Side-chain substitutions in a minibinder for a VOC domain-containing protein

The target was a VOC domain-containing protein, or possibly one domain of it. The site on it comprised a helix, several strands and the loops around them.

Target sequence: MNIIVTSIFVQDQDKALDFYTNTLGFVKKHDVPSGAYRWITVVSPEAQEGTELLLEPNEHPAAKEYQKKLFADGIPVTMFGVPDIQEEYQRLINQGVRFTMKPTKTGDITIAVFDDTCGNLIQIIEQQ

The binder was a 63-residue minibinder with two helices joined by a loop, and its starting version could not be placed on the target with confidence.

Starting sequence: GDPIAVRIFSDLAQRQINMGRYLKRLLDRDKKASKEERDQFMHYINRFFDSAEEFKEYARANQ

Structure prediction before any mutation:
């Protein structure tokens, strides 16, 4: 059993695609019509045949409540690995990304959390 | 009730539990963290477990 696609809810798919590609550096893999919305997926540039992240519309009321509650409570919805969290942090703040947790080291683990402007908080991790 | 909402909130509760468990495994394997660092990271981990309990309540409210 393989994880082929995973998803996060986003408030606006066009804004999310722009943020996840132009700001975070993911690569768009699919962008095709799907009813009233689009099937939009992105992949890591270093693993383009790997797991796809679906940028899913938050139309169901439970999805809206989920995003609202996690965001208000400061809980990240997902986690991405980064090779150099200090470099990534500096790059993202220079682009105006808001961090709710600056890079915080716990032994060999460093974690930061930022606002994706799409209704979510995202944690990033560097492991040494 | 709302069986779609029950499924969504129950799945989301499980996702929070899984993330908390993953972060706990990272912390348990770490050999360099001070006691203060471990306590702060446990506080962070526990926010995920607390979030999961709240989503379980939302699922029950929609049954």
């Amino acid at each position: 059993m393989n994880i082929i696609v995973t998803s996060i809810f986003v408030q606006d798919q066009d804004k999310a695609l722009d943020f996840y590609t132009n700001t975070l550096g993911f690569v768009k893999k699919h962008d095709v019509p799907s009813g009233a919305y689009r099937w939009i997926t992105v992949v890591s540039p270093e693993a383009q045949e790997g797991t796809e992240l679906l940028l899913e519309p938050n139309e169901h009321p439970a999805a809206k409540e989920y995003q609202k509650k996690l965001f208000a409570d400061g809980i990240p919805v997902t986690m991405f690995g980064v090779p150099d969290i200090q470099e990534e942090y500096q790059r993202l703040i220079n682009q105006g990304v808001r961090f709710t947790m600056k890079p915080t080291k716990t032994g060999d683990i460093t974690i930061a959390v930022f606002d994706d402007t799409c209704g979510n908080l995202i944690q990033i991790i560097e492991q040494q | 009730g709302d069986p779609i909402a029950v499924r969504i909130f129950s799945d989301l509760a499980q996702r929070q539990i899984n993330m908390g468990r993953y972060l706990k495994r990272l912390l348990d394997r770490d050999k360099k963290a001070s006691k203060e660092e471990r306590d702060q990271f446990m506080h962070y981990i526990n926010r995920f477990f607390d979030s999961a309990e709240e989503f379980k309540e939302y699922a029950r409210a929609n049954q």

Each round made one substitution in the running best and compared the variant with it. Nothing was measured: the structures were predicted, and every statement about binding was inferred from them.

The first round made Y22->F in the binder's first helix, and the variant ranked about level with the start. The ring lost only its hydroxyl, and neither version had a reliable placement from which to read contacts. Tyrosine stayed.

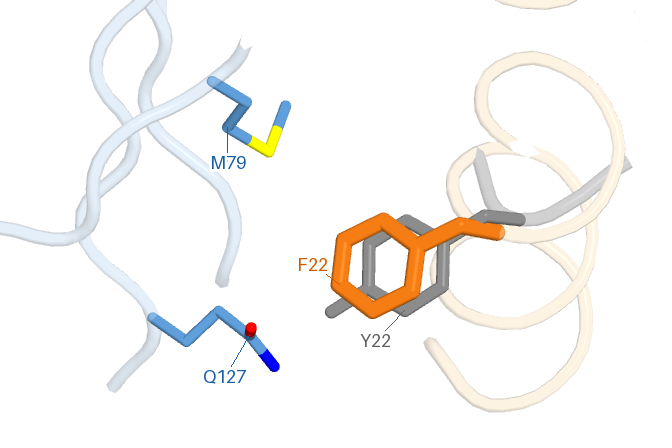
Binder Y22->F near target M79 and Q127, with the old side chain in gray, the new one in orange and target residues in blue. These views use one predicted model apiece and draw its polar contacts as dashes; the text counts only contacts that most of the models share.

D30->S, in the binder's loop, ranked far higher. The complex was now modelled with confidence, and the serine formed a hydrogen bond to target D108. A small neutral hydroxyl is a reasonable partner for an acidic residue, but with no trustworthy earlier structure, the size of the gain could not be assigned to that bond. This variant became the running best.

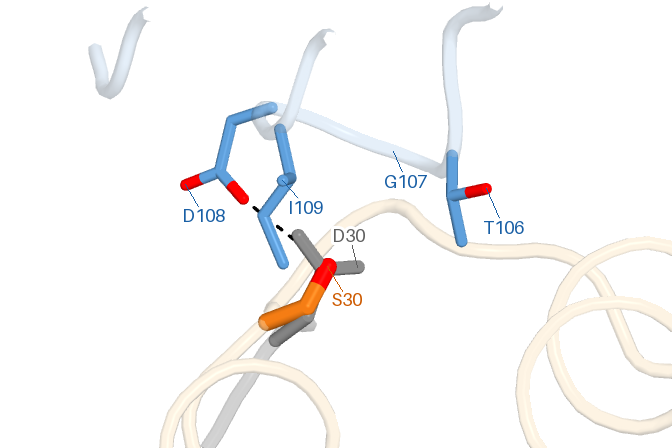
Binder D30->S beside target T106, G107, D108 and I109.

Round three, L26->F in the first helix, was computed to be strongly unfavorable. Leucine had rested against I109 on a target strand, whereas the phenylalanine variant had no dependable placement. Both side chains are hydrophobic, so the bulk or rigidity of the ring was the likelier problem.

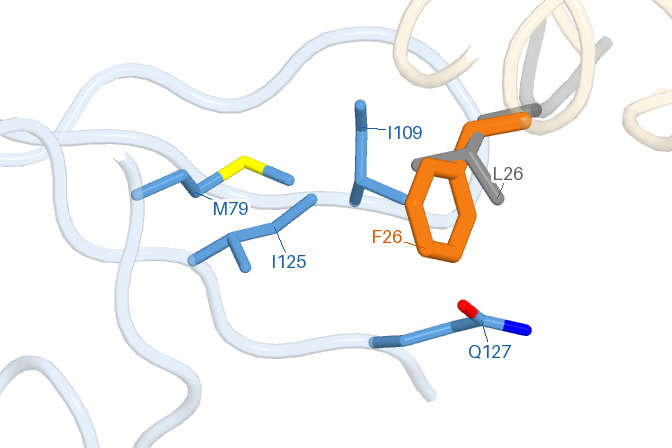
Binder L26->F with target M79, I109, I125 and Q127.

With F9->I, also in the first helix, the design ranked far lower. The phenylalanine had lain across A62, E65 and Y66 of the target helix, while isoleucine only grazed A62. New packing appeared elsewhere, but binder R15 lost its hydrogen bond to the backbone of target S7, and binder Y44 its packing against target Q123. The shorter, branched side chain probably could not cover the helix as the ring had.

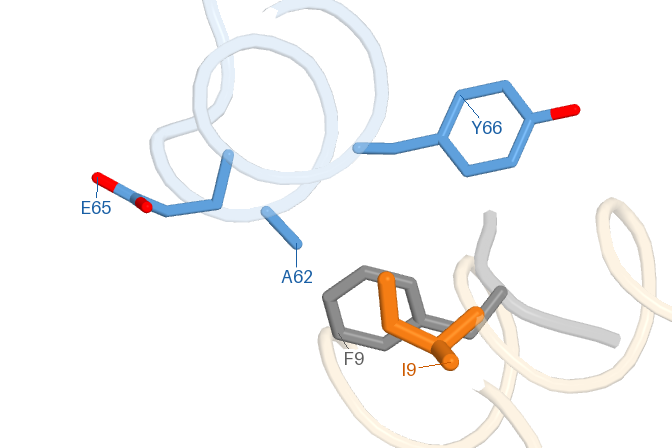
Binder F9->I against target A62, E65 and Y66.

Round five tried L26->M and left the ranking essentially unchanged. Methionine kept the contact with target I109 and also reached target I125, while binder E37 and R47 lost hydrogen bonds to the target backbone at G107 and G74, respectively. A flexible aliphatic chain apparently fitted where the ring had not, but leucine was retained.

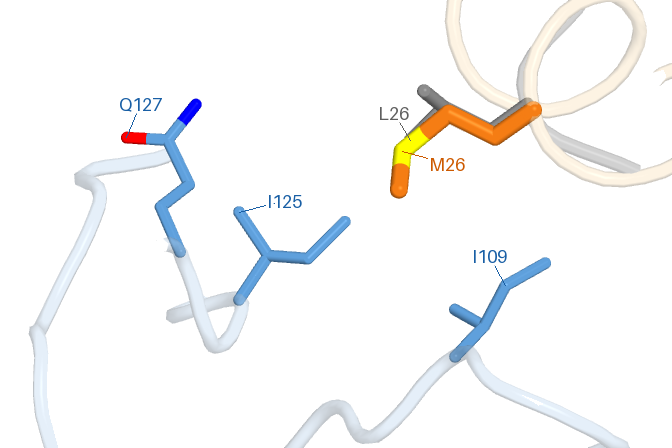
Binder L26->M among target I109, I125 and Q127.

The loop substitution A33->Q was computed to be highly unfavorable. Alanine had sat against target T106, whereas glutamine made only glancing contact with T106 and G107. Binder S30 gained a hydrogen bond to the backbone of target D108, which did not compensate. The loop may approach the target too closely here to accommodate a long polar side chain.

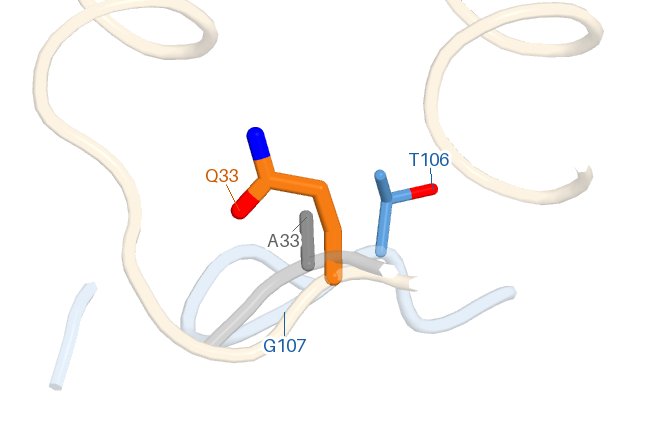
Binder A33->Q next to target T106 and G107.

Near the beginning of the first helix, A5->I ranked far below the running best. Alanine had only brushed target H60 and A62, yet with isoleucine the binder could no longer be positioned reliably. A light contact need not mean spare room, and a larger side chain may have obstructed the approach of this end of the helix.

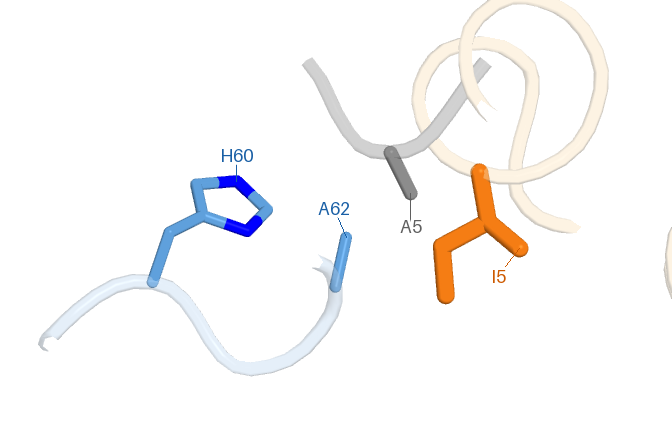
Binder A5->I near target H60 and A62.

Round eight, L23->M in the first helix, made no appreciable difference to the ranking. Leucine had lightly touched target M79, I111 and Q123, and methionine skimmed only Q123. Some contacts elsewhere dropped away, including that of binder F41 with target I111, without an evident cost. The substitution was not carried forward.

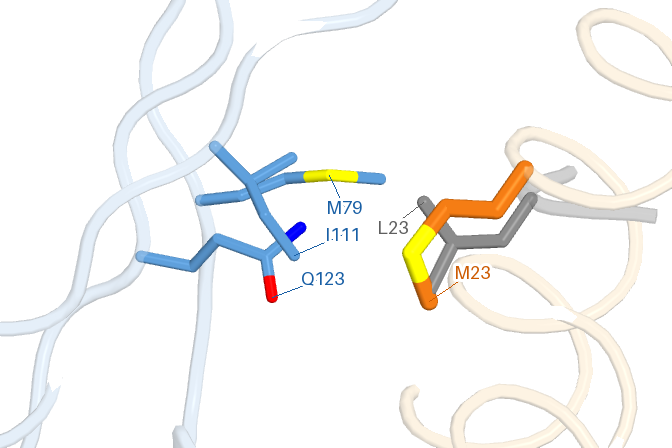
Binder L23->M with target M79, I111 and Q123.

In the second helix, S51->F ranked much lower. Serine had been in marginal contact with target L70 and I75, while phenylalanine packed against both and against target K69 and D73. These added contacts did not explain the drop. One possibility is that the ring crowded the end of the target helix or kept its charged groups from water.

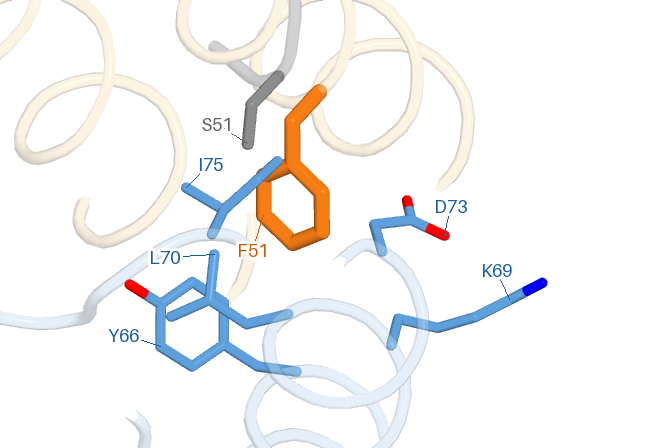
Binder S51->F facing target Y66, K69, L70, D73 and I75.

R47->K, a turn away on the same helix, was computed to be roughly neutral. Arginine had donated hydrogen bonds to the backbone of target D73 and G74. Lysine instead leaned on target I75, and binder L23 gained packing against target M79. The new packing may have offset the lost bonds, and the running best kept its arginine.

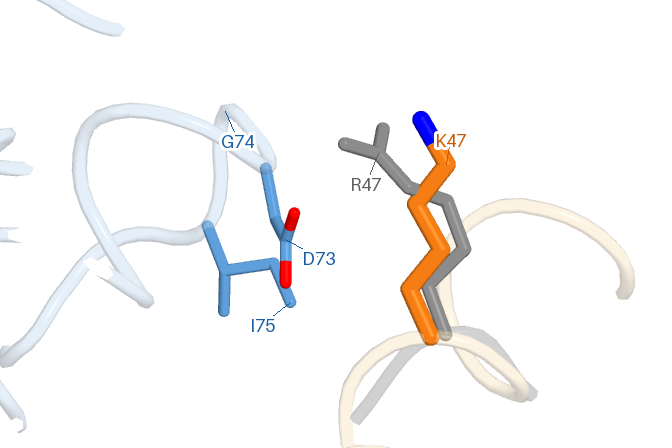
Binder R47->K beside target D73, G74 and I75.

Round eleven made R15->V in the first helix, and the variant ranked far lower. Arginine had hydrogen-bonded to both the backbone and the side chain of S7 on a target strand. With valine, no convincing complex was predicted. Its short, nonpolar side chain has neither the reach nor the donor groups of arginine, which plausibly accounted for the loss.

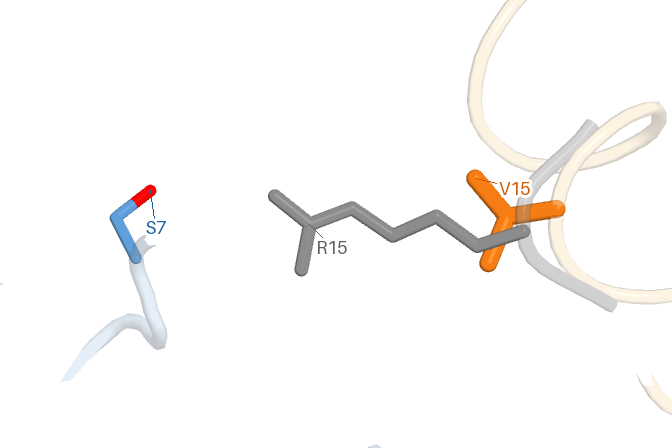
Binder R15->V with target S7.

Y44->F, in the second helix, was computed to be very unfavorable. Tyrosine had packed against target M101 and Q123 and hydrogen-bonded to Q123, and without its hydroxyl the binder's placement became uncertain. Since the ring was preserved, the result pointed to that polar contact as an important anchor on the target's strands.

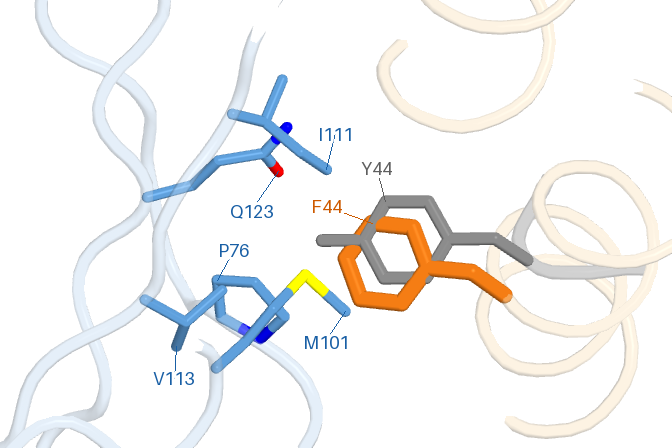
Binder Y44->F among target P76, M101, I111, V113 and Q123.

At the same position, Y44->I also ranked far lower. Isoleucine removed both the ring and the group that had bonded to target Q123, and again no reliable arrangement emerged. Taken together, the two substitutions suggested that hydrophobic character alone was insufficient here.

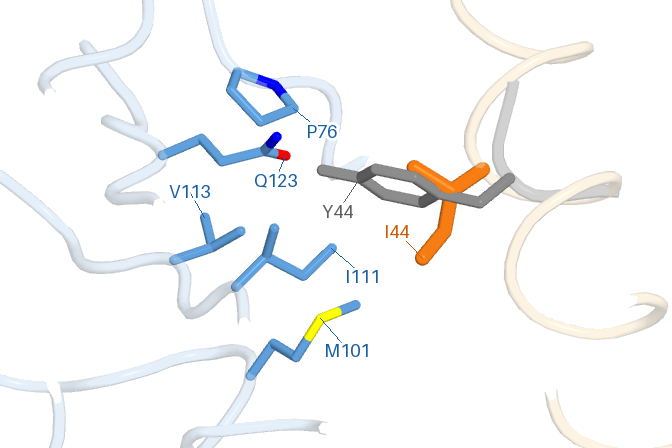
Binder Y44->I with target P76, M101, I111, V113 and Q123.

Round fourteen, A5->L, was computed to be strongly unfavorable. The slight contacts of alanine with target H60 and A62 gave way to a complex that could not be confidently modelled. Leucine suits a helix better than isoleucine does, so their shared outcome implicated size more than branching near the backbone.

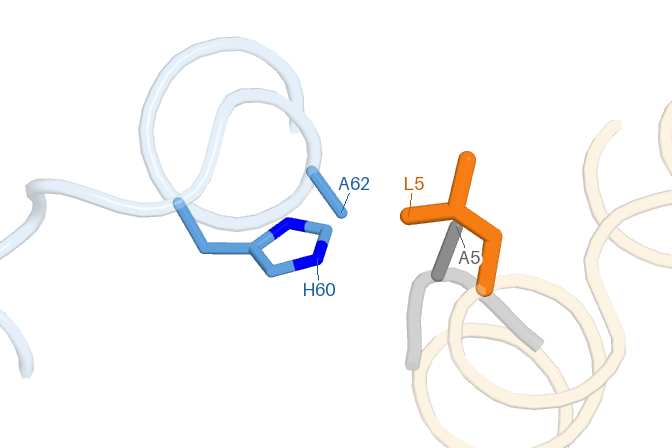
Binder A5->L near target H60 and A62.

L12->G, in the first helix, ranked higher. Leucine had packed against target Y66 and L70, while glycine scarcely reached Y66. Packing appeared elsewhere, however, with binder I8 meeting target A63, binder R47 meeting target I75 and binder E54 meeting target K69. Glycine usually costs a helix some stability, so a reasonable inference is that removing the side chain let the surrounding surfaces settle together. The variant, carrying both D30->S and L12->G, became the running best.

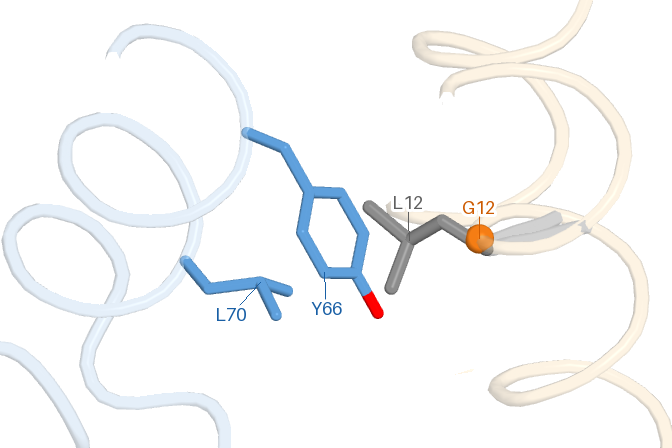
Binder L12->G opposite target Y66 and L70.

Round sixteen, S30->D, restored the original loop residue and ranked about the same as the running best. In place of the serine's hydrogen bond to target D108, aspartate bonded to that residue's backbone and touched target G107, although the two negative charges lay close. Binder K32 gained a salt bridge to target D108, which may have eased the repulsion. Aspartate was thus tolerated once G12 was present, and charge repulsion alone was an incomplete account of round two. Serine was kept.

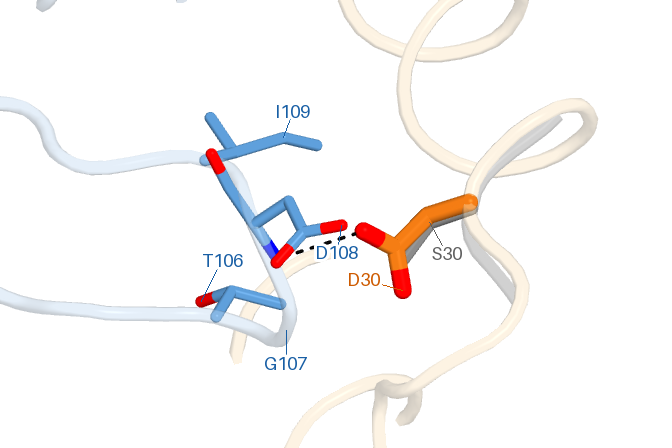
Binder S30->D beside target T106, G107, D108 and I109.

R15->M was computed to be unfavorable. In this background, arginine had hydrogen-bonded to target T6 and the backbone of target S7, whereas methionine lay against target L70. Contacts shifted along the first helix, with binder D2 and I8 both losing their interactions with target H60 and the latter gaining target Y66. Methionine has much of arginine's length, so this result and the valine one suggested that the polar tip mattered.

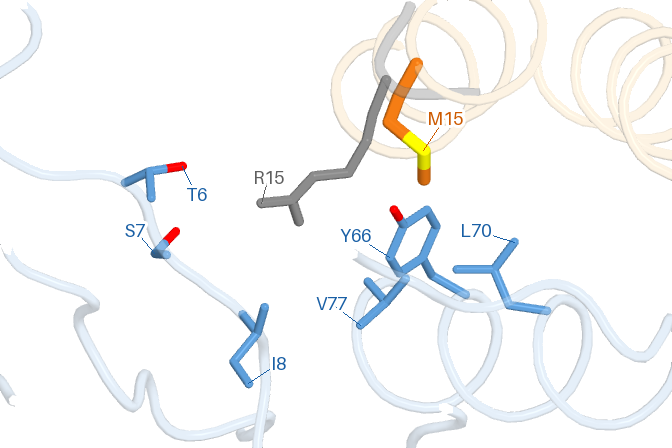
Binder R15->M with target T6, S7, I8, Y66, L70 and V77.

Toward the end of the second helix, Y58->L ranked neither clearly higher nor lower. Tyrosine had just touched target E65 and K69, and leucine packed more fully against K69, while binder E54 lost its own packing on that lysine. The exchange appeared to balance out, and tyrosine remained.

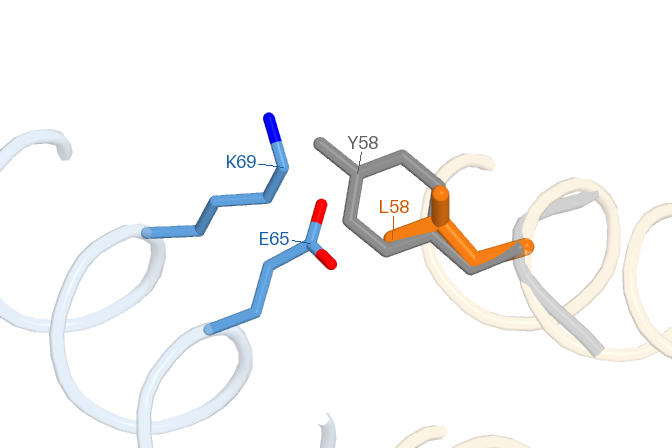
Binder Y58->L near target E65 and K69.

The best design overall was the one from round fifteen, which differed from the start by D30->S and L12->G. It ranked far higher than the start, and its interface was predicted with confidence.

Final sequence: GDPIAVRIFSDGAQRQINMGRYLKRLLDRSKKASKEERDQFMHYINRFFDSAEEFKEYARANQ

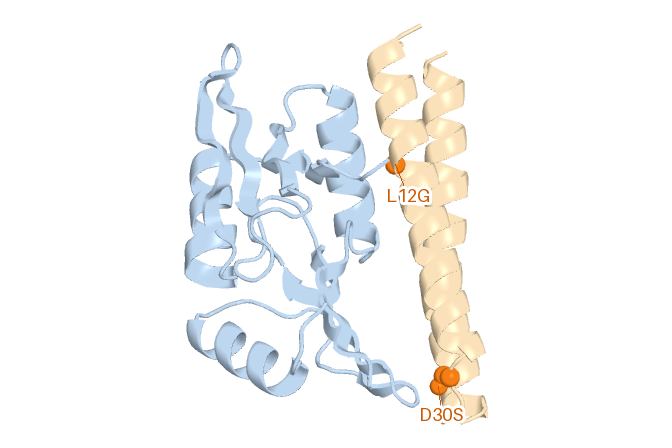
The whole final complex, with the target in pale blue, the binder in pale orange and the side chains that differ from the start as orange spheres.

For this target, the predictions favored a binder that paired hydrophobic packing with specific hydrogen bonds to the strands. The clearest preferences in the binder were an aromatic F9 across the target helix, R15 reaching target T6 and S7, and Y44 with its hydroxyl available to target Q123. Around these, binder M19, Y22 and L23 gathered on target M79, binder F41 met target T106 and I111, binder F48 covered target I75 and P76, and binder F55 lay along the target helix. Most of these supporting positions were never varied, so their role rested on the modelled contacts alone.

The predictions also favored small side chains at several binder positions: alanine at 5 and 33, glycine at 12 and serine at 51. Serine at 30 served in both backgrounds, while aspartate matched it only alongside G12. Position 26 accepted leucine or methionine, and there was similar latitude for methionine at 23, lysine at 47 and leucine at 58. The changes to avoid were added bulk at 5, 33 or 51, phenylalanine at 26, loss of the ring at 9, and nonpolar replacements at 15 or 44.